User: The target is RNA polymerase subunit sigma-24 from Spirochaetota.

Target sequence: MNVGKNEYFTQVFDAHYTLLMRVVYRITGREDVAEEIVQEAFIKYYERVDILPRDEGVKYWLLRVVRNLALNYEKRRGRERKAVEKFFHETRTVSTHEGESSLLKQVAVEEVQAALLEVPYNLRIVLILKEYAGFNYQEIAQMLGITEGNVKVRVHRARTQLGQHLNKGEV

Starting nanobody, numbered sequentially along the chain: QVQLQESGGGLVQAGGSLRLSCAVSGITVSRRFMYWYRQAPGKQRELVAIIIGNNLQVYADSAKGRFTISRDNTKNTVYLQMDNLKPEDTAVYYCNAIRGGTKYWGQGTQVTVSS

Backbone model:
């Protein structure tokens, strides 16, 4: 199809926005952060729409962009978590675990999302791409620049850790 | 609860102008993807304009150069300025927002352009 730049951008947006939001929300656990990351990815895409191929590769390109942006967010979150742990004896005497308010937490979906955030990023991302985006191992390997064998190992480890965190939440 | 309410539609002569408004509650419009769609009788709903962040507005070819999407963050409202209207612009116009993967729609406002 030989459509103009703006019409093509709209088609790409309509085709992929919901998938990207779903993936990034699962990675970050925060709707506001996911919206910012997905917005930035589509801005970056619009800047390059005239030079990138008009094919199925656009989905993988967008996913790599959001993966990189989410990694930067995770690094900031990791630094914040380490700073909190350094003051842990003080926050521990407060004891209210931030998660209690998980507050009126009565929804299985919220429990799964909380458990996902406890899974390390490199494992979390492969699990999300496999389970929530429906990619096979070869596609994930290509997207992330790792071997298919490594993807299989990470998915297995991610499932195990997710299960452990979910069992902790069940009393 | 996210709610969107469109207004500003009406009957206008070809060549005229209208300004549609979308009052939003339950979310802020600031920096959010906001959309205008329209649906003409017997046709599928089609995208008219998107506003993304503060820097990017994207228009369907049928709207480009005639319509302008904007937002007012203090009123939490999105606008569609429609100039040089044509009879083929006759449709129900909807605004739309996405939050957490869910699409939220207003009830729509009718625009009728007579020749």
């Amino acid at each position: 199809m030989n459509v103009g730049k703006n019409e093509y951008f709209t088609q790409v947006f309509d085709a992929h926005y919901t998938l990207l939001m779903r993936v990034v929300y699962r990675i970050t656990g925060r709707e506001d952060v996911a919206e910012e990351i997905v917005q930035e990815a589509f801005i970056k895409y619009y800047e390059r729409v005239d030079i990138l191929p008009r094919d199925e590769g656009v989905k993988y390109w967008l996913l790599r962009v959001v993966r990189n942006l989410a990694l930067n967010y995770e690094k900031r979150r990791g630094r914040e978590r380490k700073a909190v742990e350094k003051f842990f004896h003080e926050t521990r005497t407060v004891s209210t675990h931030e998660g209690e308010s998980s507050l009126l937490k009565q929804v299985a979906v919220e429990e799964v999302q909380a458990a996902l955030l406890e899974v390390p990023y490199n494992l979390r991302i492969v699990l999300i791409l496999k389970e929530y985006a429906g990619f096979n191992y070869q596609e994930i390997a290509q997207m992330l620049g790792i071997t298919e064998g490594n993807v299989k190992v990470r998915v297995h480890r991610a499932r195990t850790q997710l299960g452990q965190h979910l069992n902790k939440g069940e009393v | 609860q996210v709610q969107l309410q469109e207004s500003g539609g009406g009957l206008v002569q070809a060549g005229g102008s209208l300004r549609l408004s979308c009052a939003v509650s339950g979310i802020t419009v600031s920096r959010r993807f906001m959309y205008w769609y329209r649906q003409a009788p017997g046709k599928q709903r089609e995208l008219v304009a998107i506003i993304i962040g503060n820097n990017l507005q994207v228009y369907a070819d049928s709207a480009k150069g005639r319509f302008t999407i904007s937002r007012d963050n203090t009123k939490n409202t999105v606008y569609l300025q429609m100039d040089n209207l044509k009879p083929e612009d006759t449709a129900v116009y909807y605004c739309n927002a996405i939050r957490g993967g869910t699409k939220y729609w207003g009830q729509g406002t009718q625009v009728t352009v007579s020749s």

All structures and binding effects discussed here come from computation, not measurement.

What does Gly101→Asp do in the nanobody's CDR3?

Model: It is predicted to be neutral. Gly101 only grazes the target's Thr18 and Met21, whereas Asp packs against the target's Arg22 and forms a salt bridge with Arg26. The charges are complementary, but an exposed ion pair may gain little over contact with water. The parent sequence is unchanged.

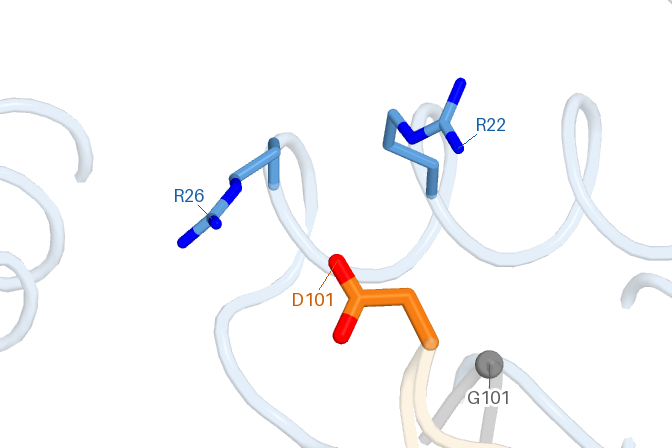
Gly101→Asp, with the old residue in gray, the new one in orange and the target's Arg22 and Arg26 in blue. Here and below, any dashes link polar atoms that lie close in one sampled model; only those that persist from model to model count as bonds in the text.

User: What about Val58→Ile in CDR2?

Model: Predicted affinity stays about the same. Ile keeps valine's contacts with the target's Asn6 and Phe9 and also reaches Tyr46. Elsewhere, the binder's Tyr59 gains a backbone hydrogen bond to the target's Asn6, while the binder's Phe33 loses the target's Tyr17. These shifts may cancel, and Val stays.

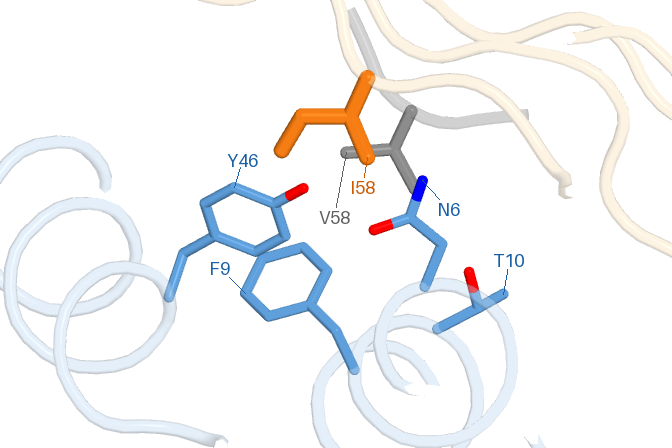
Val58→Ile beside the target's Asn6, Phe9, Thr10 and Tyr46.

User: And Gly53→Asp, in the same loop?

Model: Computed binding goes down. Gly53 makes a backbone hydrogen bond to the target's Gln39, and with Asp the complex cannot be placed reliably. That close approach may leave no room for a charged side chain, so Gly is retained.

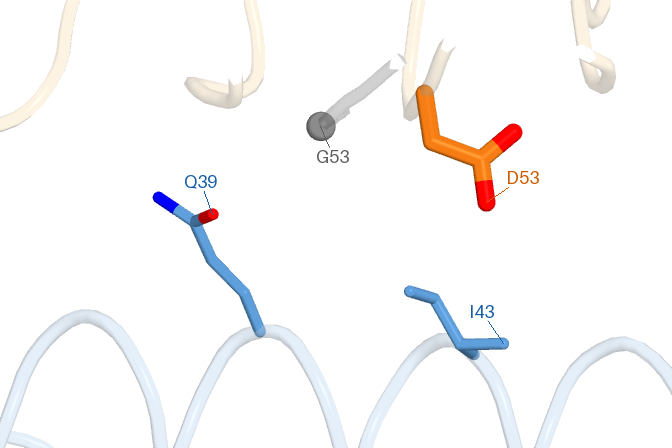
Gly53→Asp near the target's Gln39 and Ile43.

User: How does Gly101→Ser fare in CDR3?

Model: The calculation shows no real change. Ser makes a backbone hydrogen bond to the target's Glu31, but the binder's Arg99 loses its packing and salt bridge with that same glutamate. The binder's Phe33 also loses the target's Tyr17. This looks like an even trade, and the edit is not kept.

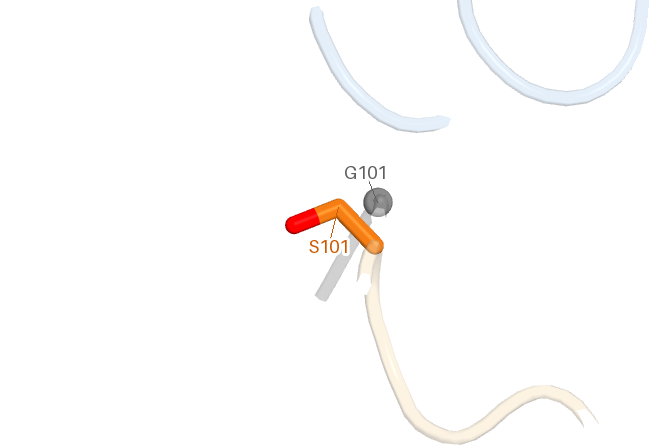
Gly101→Ser, with no target residue close enough to be drawn.

User: What happens with Tyr35→Trp in CDR1?

Model: Computed binding holds level. Either ring packs on the target's Phe13, so the larger one finds no new partner. The binder's Tyr59 gains a backbone hydrogen bond to the target's Asn6, and the binder's Asp61 is no longer near the like-charged target Glu7. However, the binder's Arg99 stops packing on the target's Glu31. Tyr stays in the parent sequence.

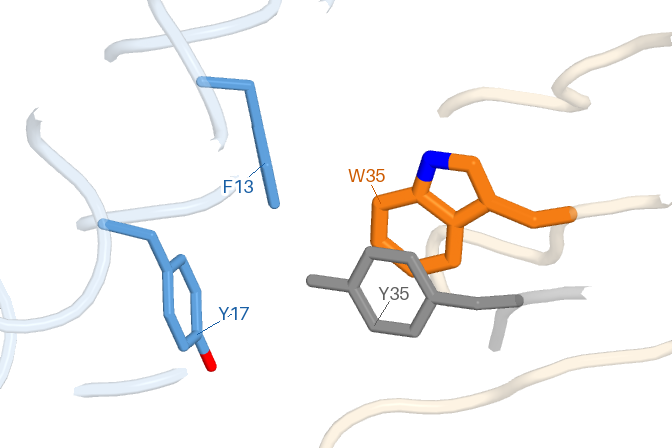
Tyr35→Trp beside the target's Phe13 and Tyr17.

User: What about Phe33→Tyr, also in CDR1?

Model: It is disfavored by the calculation. Phe33 nestles among the target's Phe13, Tyr17, Gln39 and Phe42, while the Tyr variant yields no dependable binding geometry. The added hydroxyl probably fits poorly in this snug, largely nonpolar site. The edit is dropped.

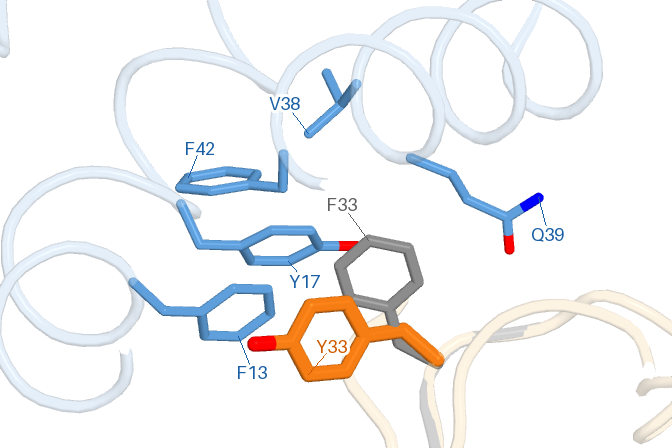
Phe33→Tyr laid onto the earlier design's pose, among the target's Phe13, Tyr17, Val38, Gln39 and Phe42.

User: Does Tyr59→Leu in CDR2 make a difference?

Model: Predicted affinity is essentially unchanged. Both residues merely brush the target's Asn6, although the neighboring binder Val58 loses its packing there. This side chain seems to contribute little to the interface, and the parent sequence stands.

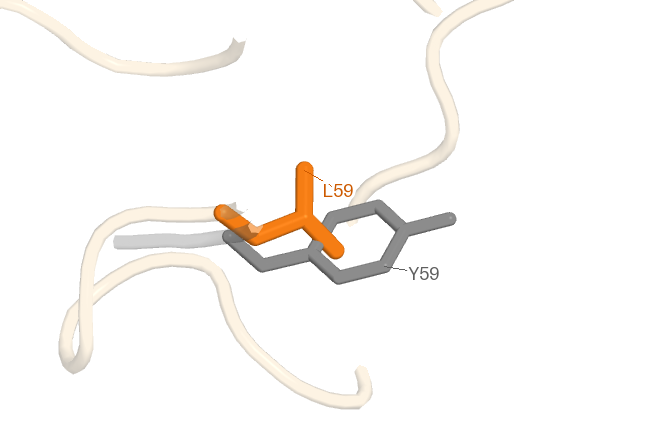
Tyr59→Leu, with no target residue near enough to be drawn.

User: And Leu56→Tyr in that loop?

Model: Predicted affinity decreases. Leu56 rests against the target's Tyr46, and with Tyr the model settles on no convincing arrangement. Aromatic rings can stack, but a longer, rigid side chain may not suit the spacing here. Leu remains.

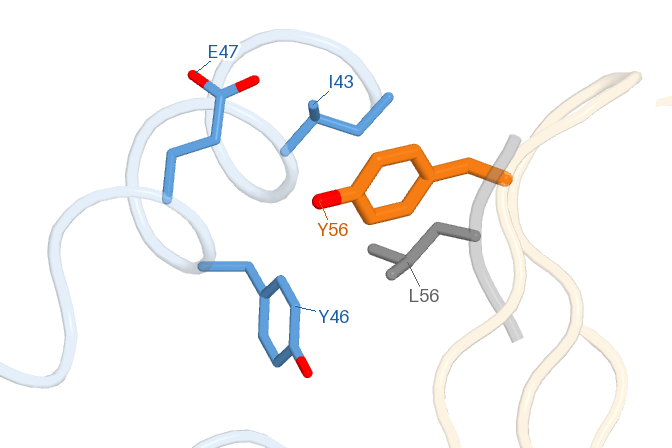
Leu56→Tyr near the target's Ile43, Tyr46 and Glu47.

User: What does Phe33→Trp do in CDR1?

Model: It is predicted to be deleterious. Phe packs on the target's Phe13, Tyr17, Gln39 and Phe42, but the Trp variant's placement is too uncertain to assign contacts. Together with the Tyr trial, this suggests the site has no space for a ring larger than phenylalanine's. Trp is not adopted.

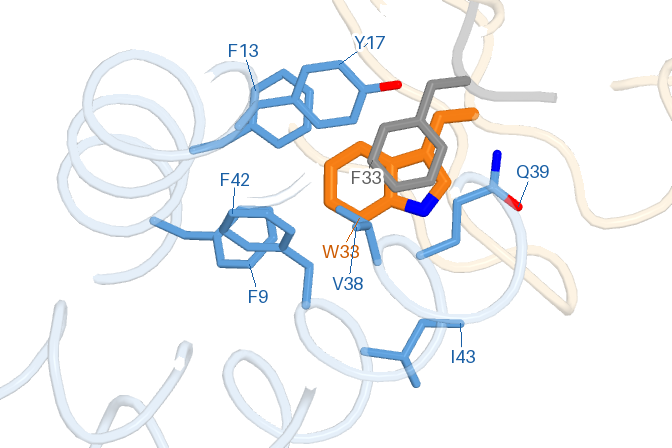
Phe33→Trp among target residues including Phe13, Tyr17, Gln39 and Phe42.

User: How about Ile52→Met in CDR2?

Model: Predicted affinity increases. Met keeps isoleucine's packing on the target's Phe9 and Ile43 and extends to Tyr46. The binder's Asn54 also comes to rest on the target's Ile43, though the binder's Phe33 loses the target's Tyr17. A longer, unbranched side chain plausibly follows this hydrophobic surface better. Met52 enters the parent sequence.

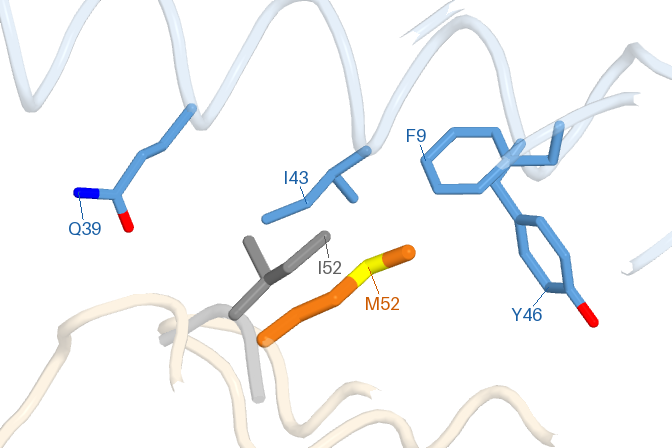
Ile52→Met beside the target's Phe9, Gln39, Ile43 and Tyr46.

User: What comes of Gly100→Asn in CDR3?

Model: This edit is predicted to be neutral. In the current parent sequence, Gly100 makes backbone hydrogen bonds to the target's Glu31 and Glu35. Asn keeps the bond to Glu31 and packs on the target's Tyr25 and Glu31, but gives up the bond to Glu35. The gain may simply offset the loss, so Gly stays.

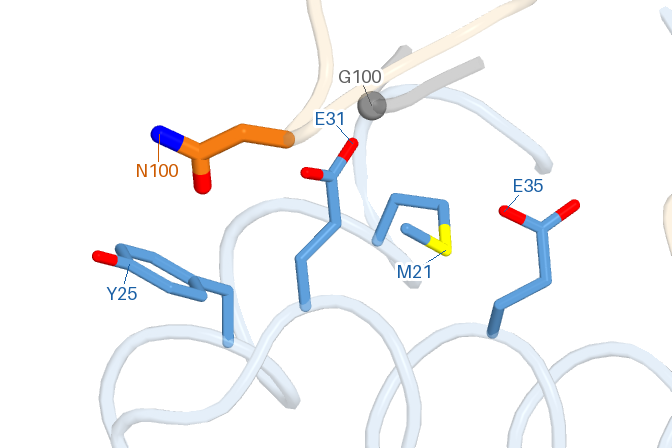
Gly100→Asn near the target's Met21, Tyr25, Glu31 and Glu35.

User: And Val58→Lys in CDR2?

Model: Predicted affinity is much lower. Val58 now packs on the target's Asn6 and Tyr46, and Lys leaves the complex without a credible modelled position. Since Ile is tolerated, the likely problem is putting a long, charged side chain against a partly aromatic patch. Val is retained.

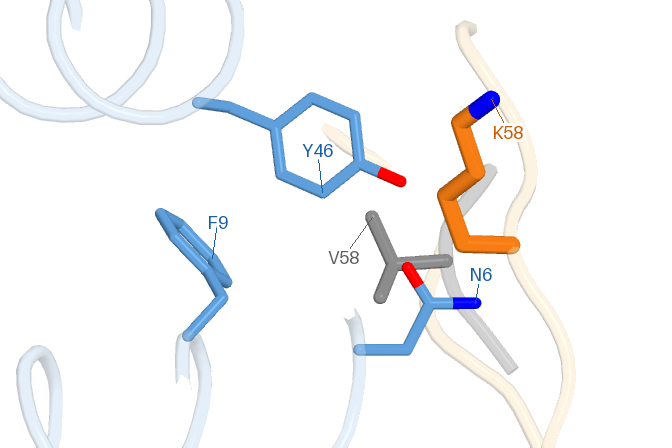
Val58→Lys beside the target's Asn6, Phe9 and Tyr46.

User: What about Phe33→Met in CDR1?

Model: The calculation favors it. In the parent sequence, Phe33 packs on the target's Phe13, Gln39, Phe42 and Ile43, with a backbone hydrogen bond to Gln39. Met keeps the packing on Phe13 and Gln39, exchanges Phe42 and Ile43 for Val38, and shifts the backbone bond to the target's Glu35. The binder's Arg32 now packs on that glutamate too.

Given the results with Tyr and Trp, a slim, flexible hydrophobic chain seems to suit this tight site better than a ring. Met33 is carried forward alongside Met52.

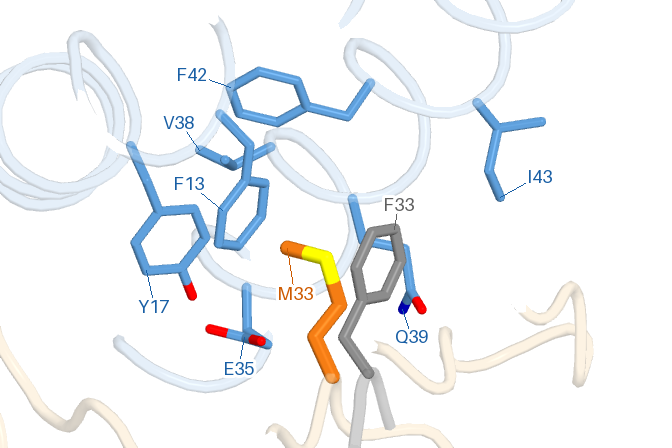
Phe33→Met among target residues including Phe13, Glu35, Val38, Gln39 and Phe42.

User: How does Tyr35→Met fare in the same loop?

Model: Computed binding goes up. Tyr packs on the target's Phe13, while Met reaches both Phe13 and Tyr17. The binder's Leu47 gains contact with the target's Asp14, and the binder's Ile50 with the target's Phe9 and Thr10. In exchange, the binder's Met52 loses the target's Phe9 and Ile43.

Trp made no difference on an earlier parent sequence, so flexibility may matter more than bulk here, letting the surfaces settle together. Met35 joins the parent sequence.

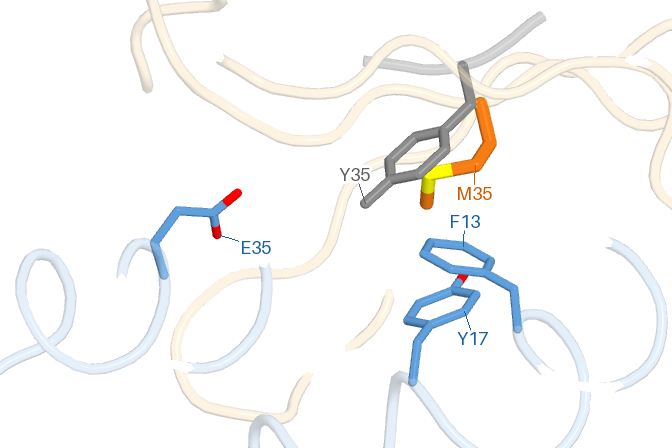
Tyr35→Met near the target's Phe13, Tyr17 and Glu35.

User: What does Gly100→Tyr do in CDR3?

Model: Predicted affinity hardly moves. Gly100 now only skims the target's Met21, Tyr25 and Glu31, whereas Tyr packs on Tyr25 and Glu31. The new contacts do not explain the flat result, though it matches the Asn trial. Gly stays.

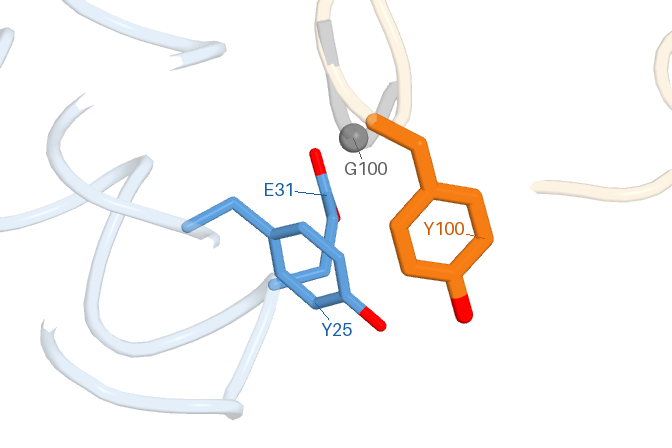
Gly100→Tyr beside the target's Tyr25 and Glu31.

User: Which design is best overall?

Model: It is the one combining Ile52→Met, Phe33→Met and Tyr35→Met. Its predicted affinity is far higher than the starting nanobody's, and its interface is modelled with confidence.

Its sequence is: QVQLQESGGGLVQAGGSLRLSCAVSGITVSRRMMMWYRQAPGKQRELVAIIMGNNLQVYADSAKGRFTISRDNTKNTVYLQMDNLKPEDTAVYYCNAIRGGTKYWGQGTQVTVSS

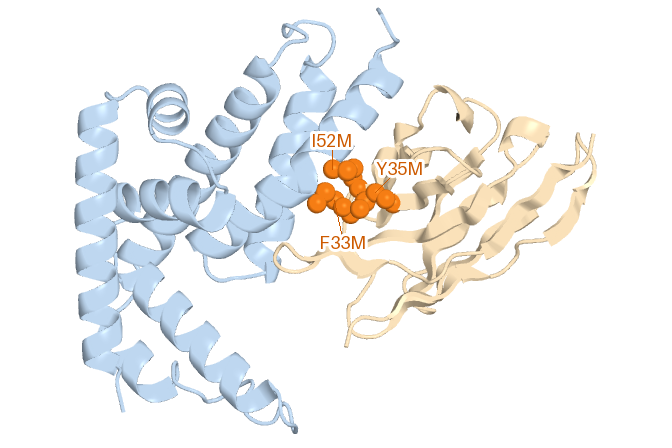
The whole final complex, with the target in pale blue, the binder in pale orange and the side chains that differ from the start as orange spheres.

User: What does this target want from a binder?

Model: The predictions favor flexible hydrophobic side chains against its helices. The binder's Met33, Met35 and Ile50 gather around the target's Phe13, while the binder's Leu56 and Val58 cover the target's Tyr46. Met is also favored at binder position 52, although it ends up packing on the target's Gln39. In CDR3, Ile98 lies against the target's Tyr17, Thr18 and Met21.

Polar contacts surround this core. The binder's Arg32 forms salt bridges with the target's Glu31 and Glu35, and the binder's Arg31 and Gly53 make backbone hydrogen bonds to the target's Gln39. The binder's Tyr37 and Asn96 hydrogen-bond to the target's Asp14 and Tyr17, respectively. Of these binder positions only 53 is varied, so the others' roles rest on the modelled structure.

The edits tried at binder positions 59, 100 and 101 bring no predicted gain, even when they add contacts. The predictions favor keeping Gly at 53 and compact aliphatic residues at 56 and 58, while avoiding larger rings at 33, Asp at 53, Tyr at 56 and, above all, Lys at 58.